# Reshaping a minibinder for archaeal elongation factor 1-beta

The target is elongation factor 1-beta from Archaea.

Target sequence: MGQIVAAYDLMPESTEVNLEAVVKKIRGIVPKGVQVLDHKILPVAFGLKKINIGFSINDENETAGSDLENALSSLPGIENIECVSSTLL

Starting minibinder: SNRRRGKGRIRALALDAAAALKAMRNGEDVEEKIKELEELMERMYNVLQEMGGGEEEMDEILEELADELEDESEKNTVQQLKYIFRVFARQQ

Predicted structure:
Amino acid sequence: MGQIVAAYDLMPESTEVNLEAVVKKIRGIVPKGVQVLDHKILPVAFGLKKINIGFSINDENETAGSDLENALSSLPGIENIECVSSTLL
Amino acid sequence: SNRRRGKGRIRALALDAAAALKAMRNGEDVEEKIKELEELMERMYNVLQEMGGGEEEMDEILEELADELEDESEKNTVQQLKYIFRVFARQQ
């Protein structure tokens, strides 16, 4: 059973975005074949913070990765998403 | 040539800022690196203003810099700088 463990950085559009609320929304929108792992809310600069969040992606589902990125890109209040690590298990 | 000199200064500052952000990602001296990143962003902003440039020109400079890098991790770091700078600049 193959799984991809990926971590994403999510950059909010402003310091006013409630990042814990965004994390909760993520748990409700993840596509089939994706599980939410740990997350961290990390300082960046000027009061800006980012979400670093892990996902386990079922390697047998060919569209799970792209579906995840589409879902993350649709999050209100998030200016940028970047995959910062990806490991096949 | 004033614009070209300013572009070169921004690129140099952006590489230093990328190194600071990478160090923060690795958990290295996070509080010190945040202050360094903030100082570098302020210097980039000042150079941009001296050039008579705006947010769009900074985006172009950083995109060109990222395109020149071969390492995907380094490219991603520079792309993150672009969004951090945008937030900072809008607070000014």

Every structure and binding outcome here comes from computation rather than from measurement.

## 1. M41R and Y83Q

The first variant pairs M41R in binder helix 2 with Y83Q in helix 4, and is predicted to bind much more weakly than the start. Originally, M41 rests against target F46, while Y83 lies against target E79 and N80. With the swaps, the binder cannot be placed reliably on the target. Losing hydrophobic surface may be the cause, though neither swap can be blamed alone. The starting sequence remains the working design.

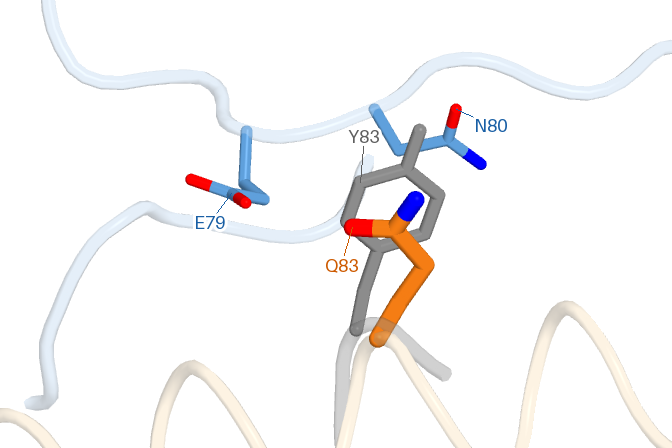
Y83Q beside target E79 and N80, with the old side chain in gray, the new one in orange and target residues in blue. Here and below, any dashes link polar atoms that lie close in one sampled model; the text follows the consensus of the predictions, so the two can differ.

## 2. F88V

F88V, in helix 4, improves predicted binding. Valine touches target F46 just as phenylalanine did, so this contact does not require a second aromatic ring. Nearby, binder V87 now meets target E13 and E79, and binder R90 hydrogen-bonds to the E13 backbone, although binder Y83 loses touch with E79. The smaller side chain may let this end of the helix settle better. F88V joins the working design.

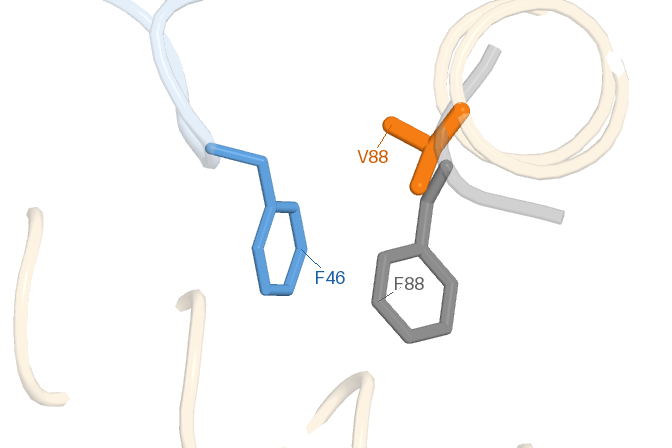
F88V next to target F46.

## 3. M41Q and E42V

With M41Q and E42V together in helix 2, the binder is predicted to bind more weakly. Glutamine still reaches target F46, but valine loses the contact E42 made with that ring. New packing of binder I34 against target A45, and binder I84 against F46, does not compensate. Either the more polar residue at 41 or the shorter one at 42 could be responsible, and both are dropped.

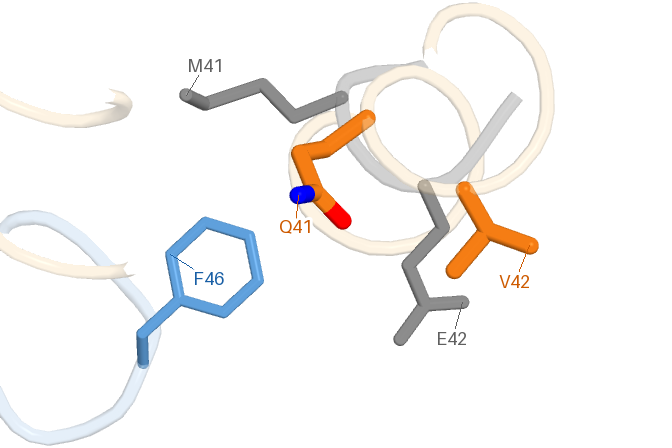
M41Q and E42V around target F46.

## 4. E38W

Swapping in tryptophan with E38W, in helix 2, greatly reduces predicted binding. The glutamate lies along target A45 and F46 and hydrogen-bonds to the F46 backbone, whereas the variant has no dependable bound arrangement. Tryptophan is much bulkier and cannot accept a hydrogen bond as a carboxylate does, either of which could explain the loss.

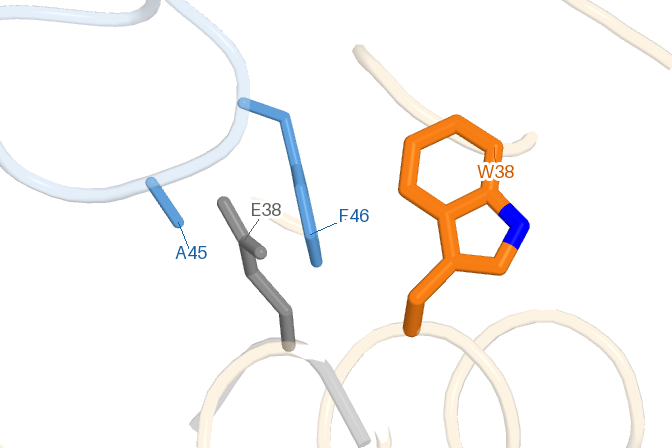
E38W with target A45 and F46.

## 5. E38F

The E38F variant is also predicted to bind much more weakly than the working design. A phenyl ring might seem a natural partner for target F46, but no convincing complex emerges. Phenylalanine has no polar group to replace the glutamate's bond to the target backbone, which suggests that this bond matters more than extra hydrophobic surface.

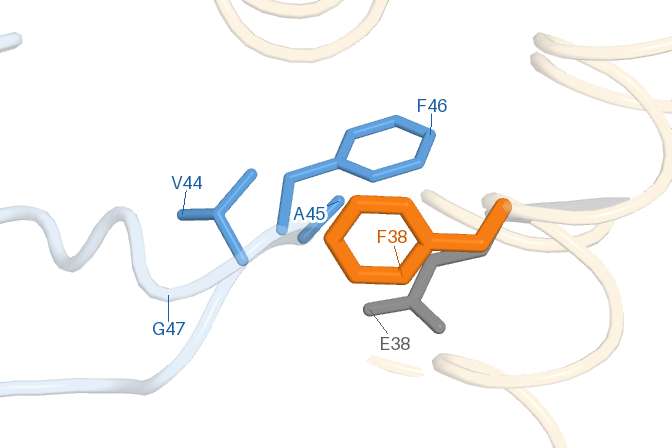
E38F laid onto the earlier design's pose, beside target V44, A45, F46 and G47.

## 6. M41D

Predicted binding falls sharply with M41D in helix 2. Aspartate still touches target F46, but binder E42 no longer does. Farther away, binder N76 loses its packing against target E82, and binder I84 against target M11. A short, charged side chain is probably a poor substitute for flexible, nonpolar methionine beside an aromatic ring. M41 stays.

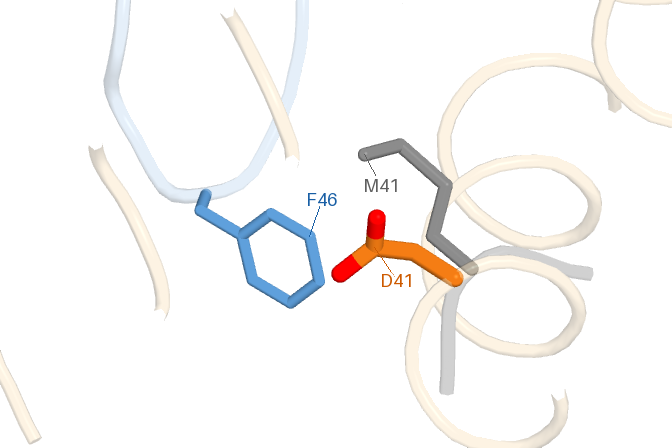
M41D beside target F46.

## 7. R90H

R90H, near the end of helix 4, reduces predicted binding. Arginine forms a salt bridge with target E79 and a hydrogen bond to the backbone of target E13. Histidine makes no lasting contact with the target, probably because it is shorter and mostly uncharged. The working design keeps its arginine.

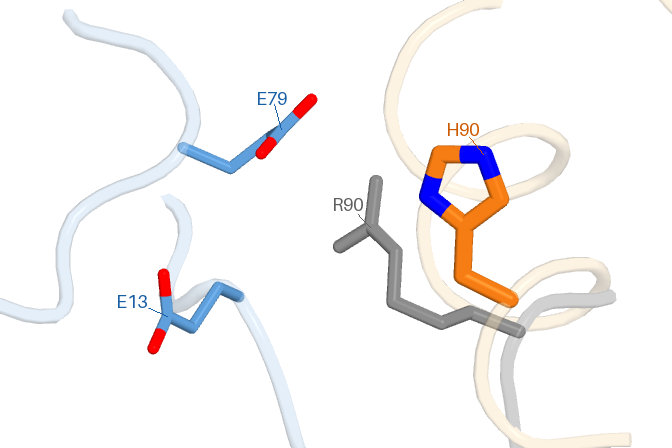
R90H with target E13 and E79.

## 8. E38I

With E38I in helix 2, the binder is predicted to bind far more weakly. Where glutamate sat against target A45 and F46, the isoleucine variant finds no well-defined placement. Isoleucine is smaller than the aromatic replacements, so bulk alone is an unlikely explanation. All of them lack the carboxylate that bonds to the target backbone, and E38 is retained.

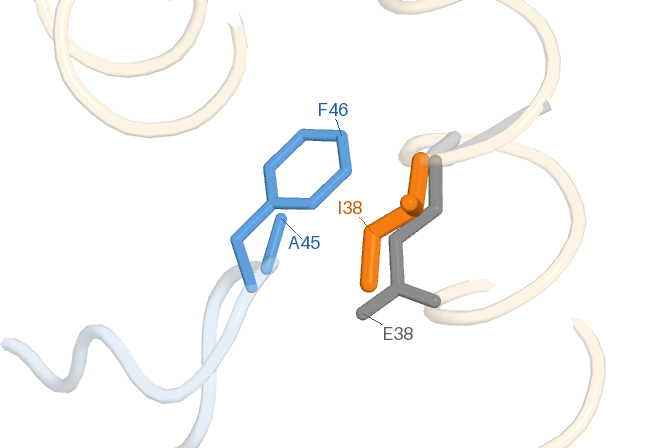
E38I superimposed on the earlier design's pose, near target A45 and F46.

## 9. N76S and T77I

Two neighboring swaps in helix 4, N76S and T77I, give a variant predicted to bind more tightly. Asparagine touched target E82 and hydrogen-bonded to the backbone of target C83. Serine stays against E82 and bonds to that residue instead. Position 77 has no consistent target contact as either threonine or isoleucine, but it could influence the helix itself, so the credit belongs to the pair. Both are carried forward.

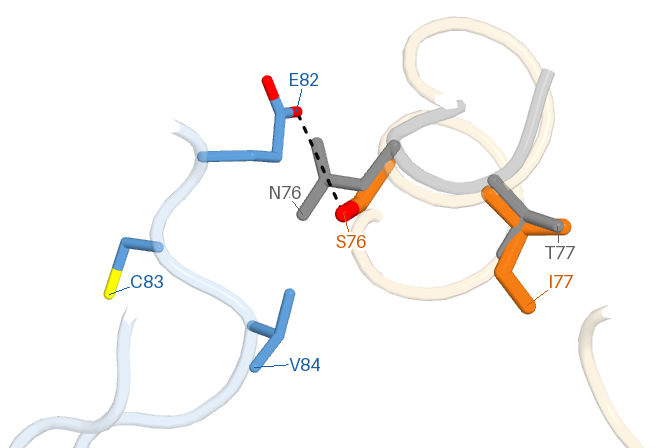
N76S and T77I near target E82, C83 and V84.

## 10. Y83L

Predicted binding is reduced by Y83L in helix 4. Tyrosine leaned on target N80, whereas leucine meets target M11, E13 and E79, and the binder shifts. Binder R25 gains a salt bridge to target E82, and binder Q80 trades its hydrogen bonds with target D9 and K50 for bonding to E82. Binder I84 moves from target M11 to F46. The exchange appears unfavorable overall, and the swap is set aside.

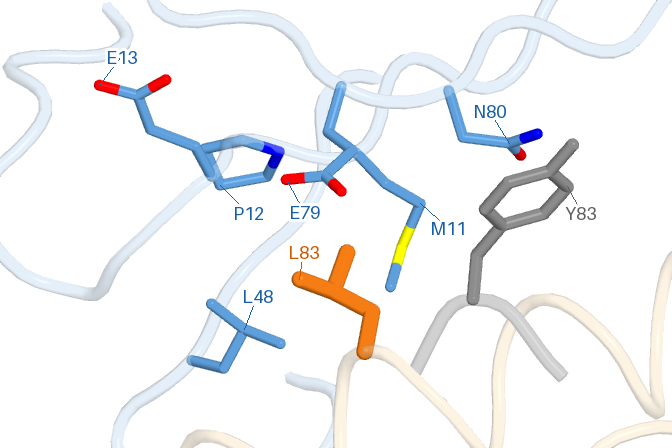
Y83L among target M11, E13, E79 and N80.

## 11. I34Y and R86T

Combining I34Y in helix 2 with R86T in helix 4 greatly reduces predicted binding. Isoleucine touched target P43, and tyrosine extends that contact across V44 and A45 while hydrogen-bonding to the target backbone at F46 and G47. However, binder M24, R25 and L37 lose their packing against target V44, V84 and A45, respectively. Threonine also gives up the salt bridge from R86 to target E79. Crowding by the ring, the lost charge, or both may be at fault, and neither swap is kept.

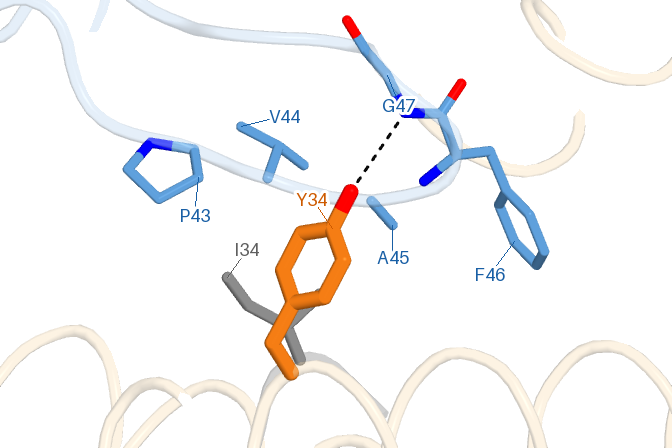
I34Y along the target stretch from P43 to G47.

## 12. V88A

Trimming helix 4 with V88A yields a variant predicted to bind more weakly. Alanine still contacts target F46, and the losses appear elsewhere. Binder S76 no longer packs against target E82, binder Q80 loses its hydrogen bond to target K50, and binder V87 parts from target E13. In this setting, valine may help hold the helix in place, and it stays for now.

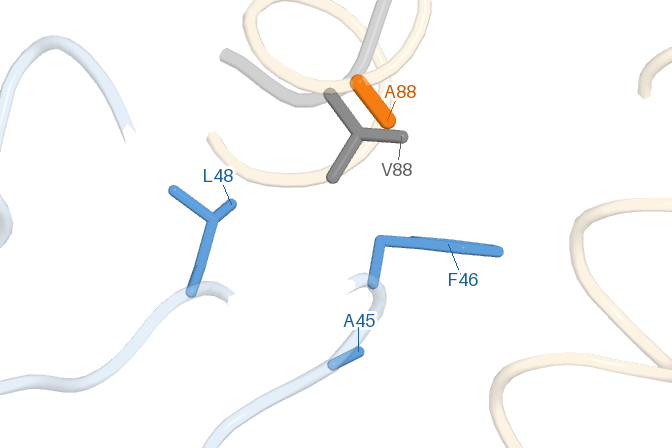
V88A with target A45, F46 and L48.

## 13. S76K

S76K, in helix 4, leaves predicted binding essentially unchanged. Lysine lies against target E82, as serine does, but hydrogen-bonds to the backbone of target C83 instead of to E82. Despite the opposite charges, no salt bridge appears. This looks like an even trade, and the working design retains serine.

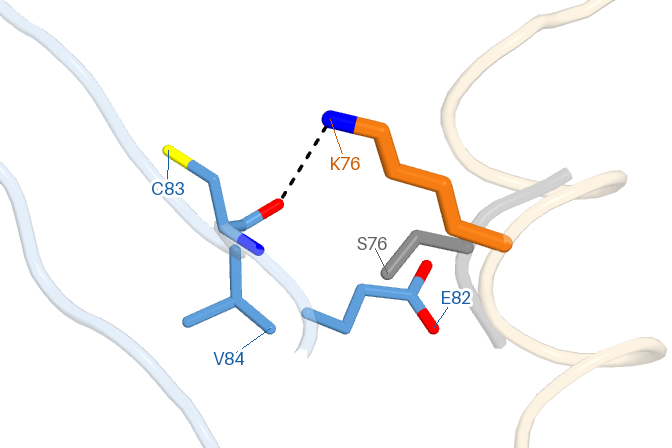
S76K beside target E82, C83 and V84.

## 14. Y83I

The helix 4 swap Y83I improves predicted binding. Isoleucine leaves the tyrosine's partner, target N80, for target M11 and E79, and the binder repositions. Binder R25 gains a salt bridge and binder S73 a hydrogen bond, both to target E82, while binder L37 reaches target V44. Binder Q80 lets go of target D9 and K50, and binder V87 of target E13.

Leucine made similar contacts with the opposite outcome, so shape seems to matter beyond hydrophobicity. Isoleucine branches closer to the backbone and may seat the helix better. Y83I enters the working design.

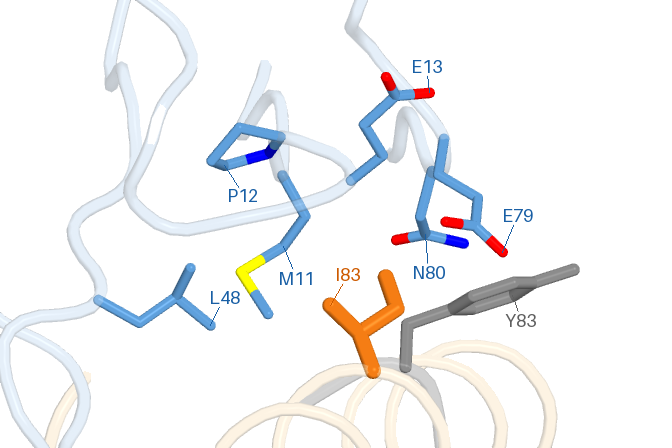
Y83I near target M11, E79 and N80, with the old binder laid onto the new pose.

## 15. Q80R

Predicted binding is about the same with Q80R in helix 4. Glutamine touches target M11 and hydrogen-bonds to target N80 and E82. Arginine forms salt bridges with target D9 and E82, but also approaches the positive charge of target K50. The binder shifts, and its S73 loses the bond to E82. Gains and costs seem to cancel, so glutamine stays.

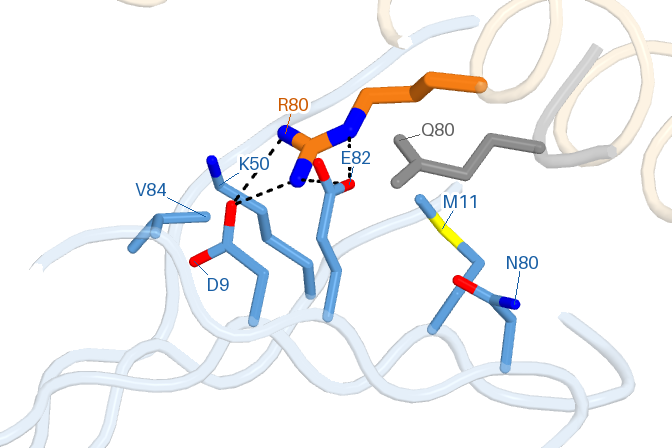
Binder swap Q80R among target D9, M11, K50, N80 and E82.

## 16. E42I and I83V

A variant carrying E42I in helix 2 and I83V in helix 4 is predicted to bind more weakly. Isoleucine at 42 preserves the contact with target F46. Valine at 83 keeps target M11 and E79 and adds E13. These contacts do not explain the decline or reveal which swap causes it, and neither is adopted.

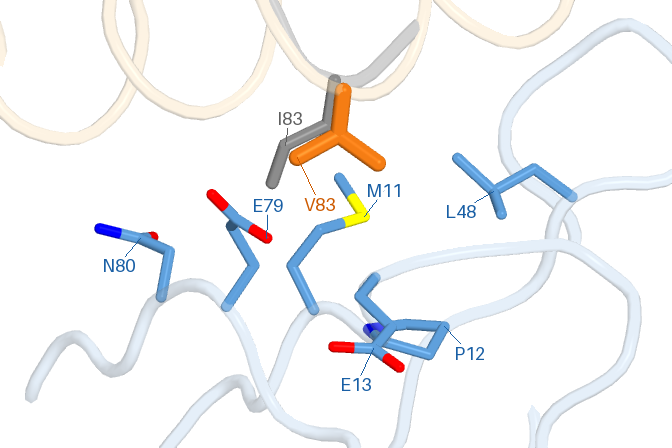
I83V with target M11, E13 and E79.

## 17. V87Y

V87Y, in helix 4, reduces predicted binding. Valine sits against target T15 and L48, and tyrosine keeps these while also reaching target S14 and F46. Elsewhere, binder R25 and S73 lose their polar links to target E82, and binder L37 separates from target V44. The large ring may gain local contact by tilting the rest of the binder away. Valine remains.

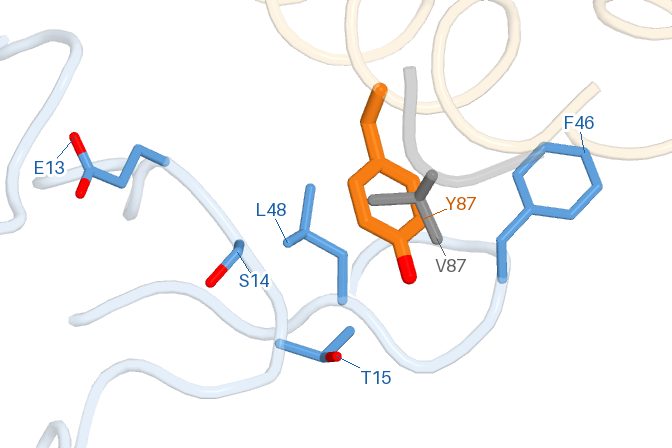
V87Y amid target S14, T15, F46 and L48.

## 18. V88A

Made in the current working design, V88A gives a binder predicted to bind more tightly. Alanine keeps valine's contact with target F46 and binder L37 loses touch with target V44, so the contacts offer no clear reason for the gain.

The same swap reduced predicted binding in variant 12, and the only sequence difference since then is Y83I. The repositioning that came with isoleucine may leave less room at position 88. V88A is carried forward.

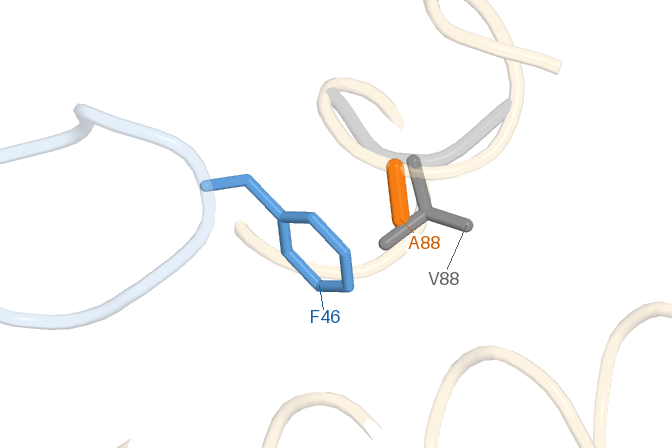
V88A next to target F46.

## 19. S76Q

With S76Q in helix 4, predicted binding holds steady. Glutamine preserves serine's hydrogen bond to target N80 and its contact with target E82, but no longer hydrogen-bonds to E82. That particular bond appears dispensable, as it did with lysine. The working design keeps serine.

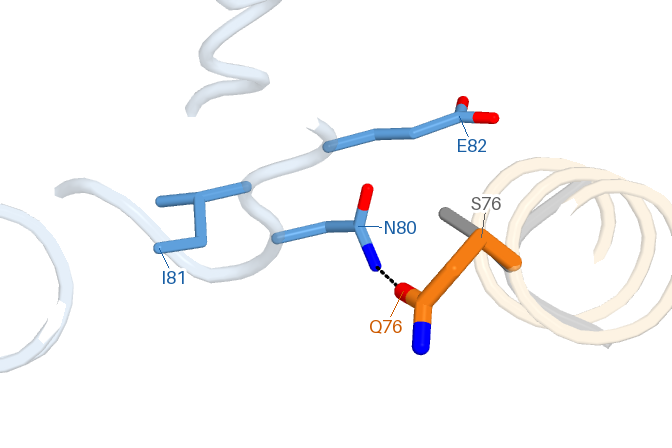
S76Q beside target N80, I81 and E82.

## What this target wants from a binder

The best design is variant 18, which carries N76S, T77I, Y83I and F88A relative to the start. It is predicted to bind much more tightly than the starting minibinder, and its interface is modelled with confidence.

Final sequence: SNRRRGKGRIRALALDAAAALKAMRNGEDVEEKIKELEELMERMYNVLQEMGGGEEEMDEILEELADELEDESEKSIVQQLKIIFRVAARQQ

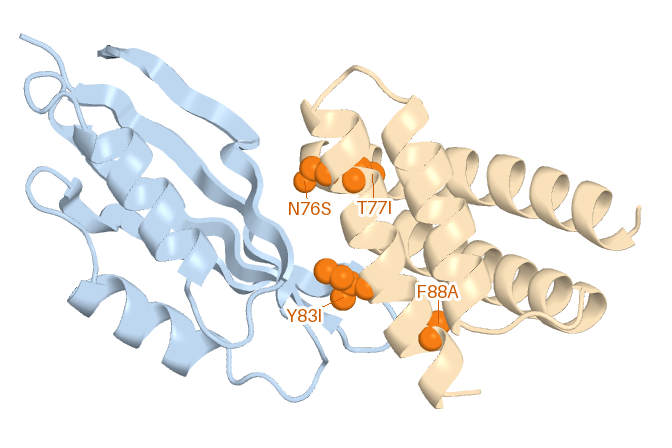
The whole final complex, with the target in pale blue, the binder in pale orange and side chains that differ from the start as orange spheres.

The predictions favor a largely nonpolar surface against the target stretch from P43 to L48. Binder M24, I34 and L37 cover target V44, P43 and A45, while binder M41, I84 and A88 gather around target F46. The key polar exception is binder E38, which bonds to the F46 backbone. Hydrophobic replacements at 38 and aspartate at 41 are the clearest things to avoid.

Along helix 4, the predictions favor compact hydrophobic side chains: isoleucine at 83 against target M11 and E79, and valine rather than tyrosine at 87 against target L48. Position 88 does best with a small residue, with alanine preferred over valine only once I83 is present.

The target's acidic residues call for polar and positive partners. Binder R86 pairs with target E79, and binder R25, S73, S76 and Q80 converge on target E82. Arginine is also preferred over histidine at 90, although its contacts do not persist in the final model. Position 76 is the most forgiving of those tried, with serine, lysine and glutamine giving similar predicted binding.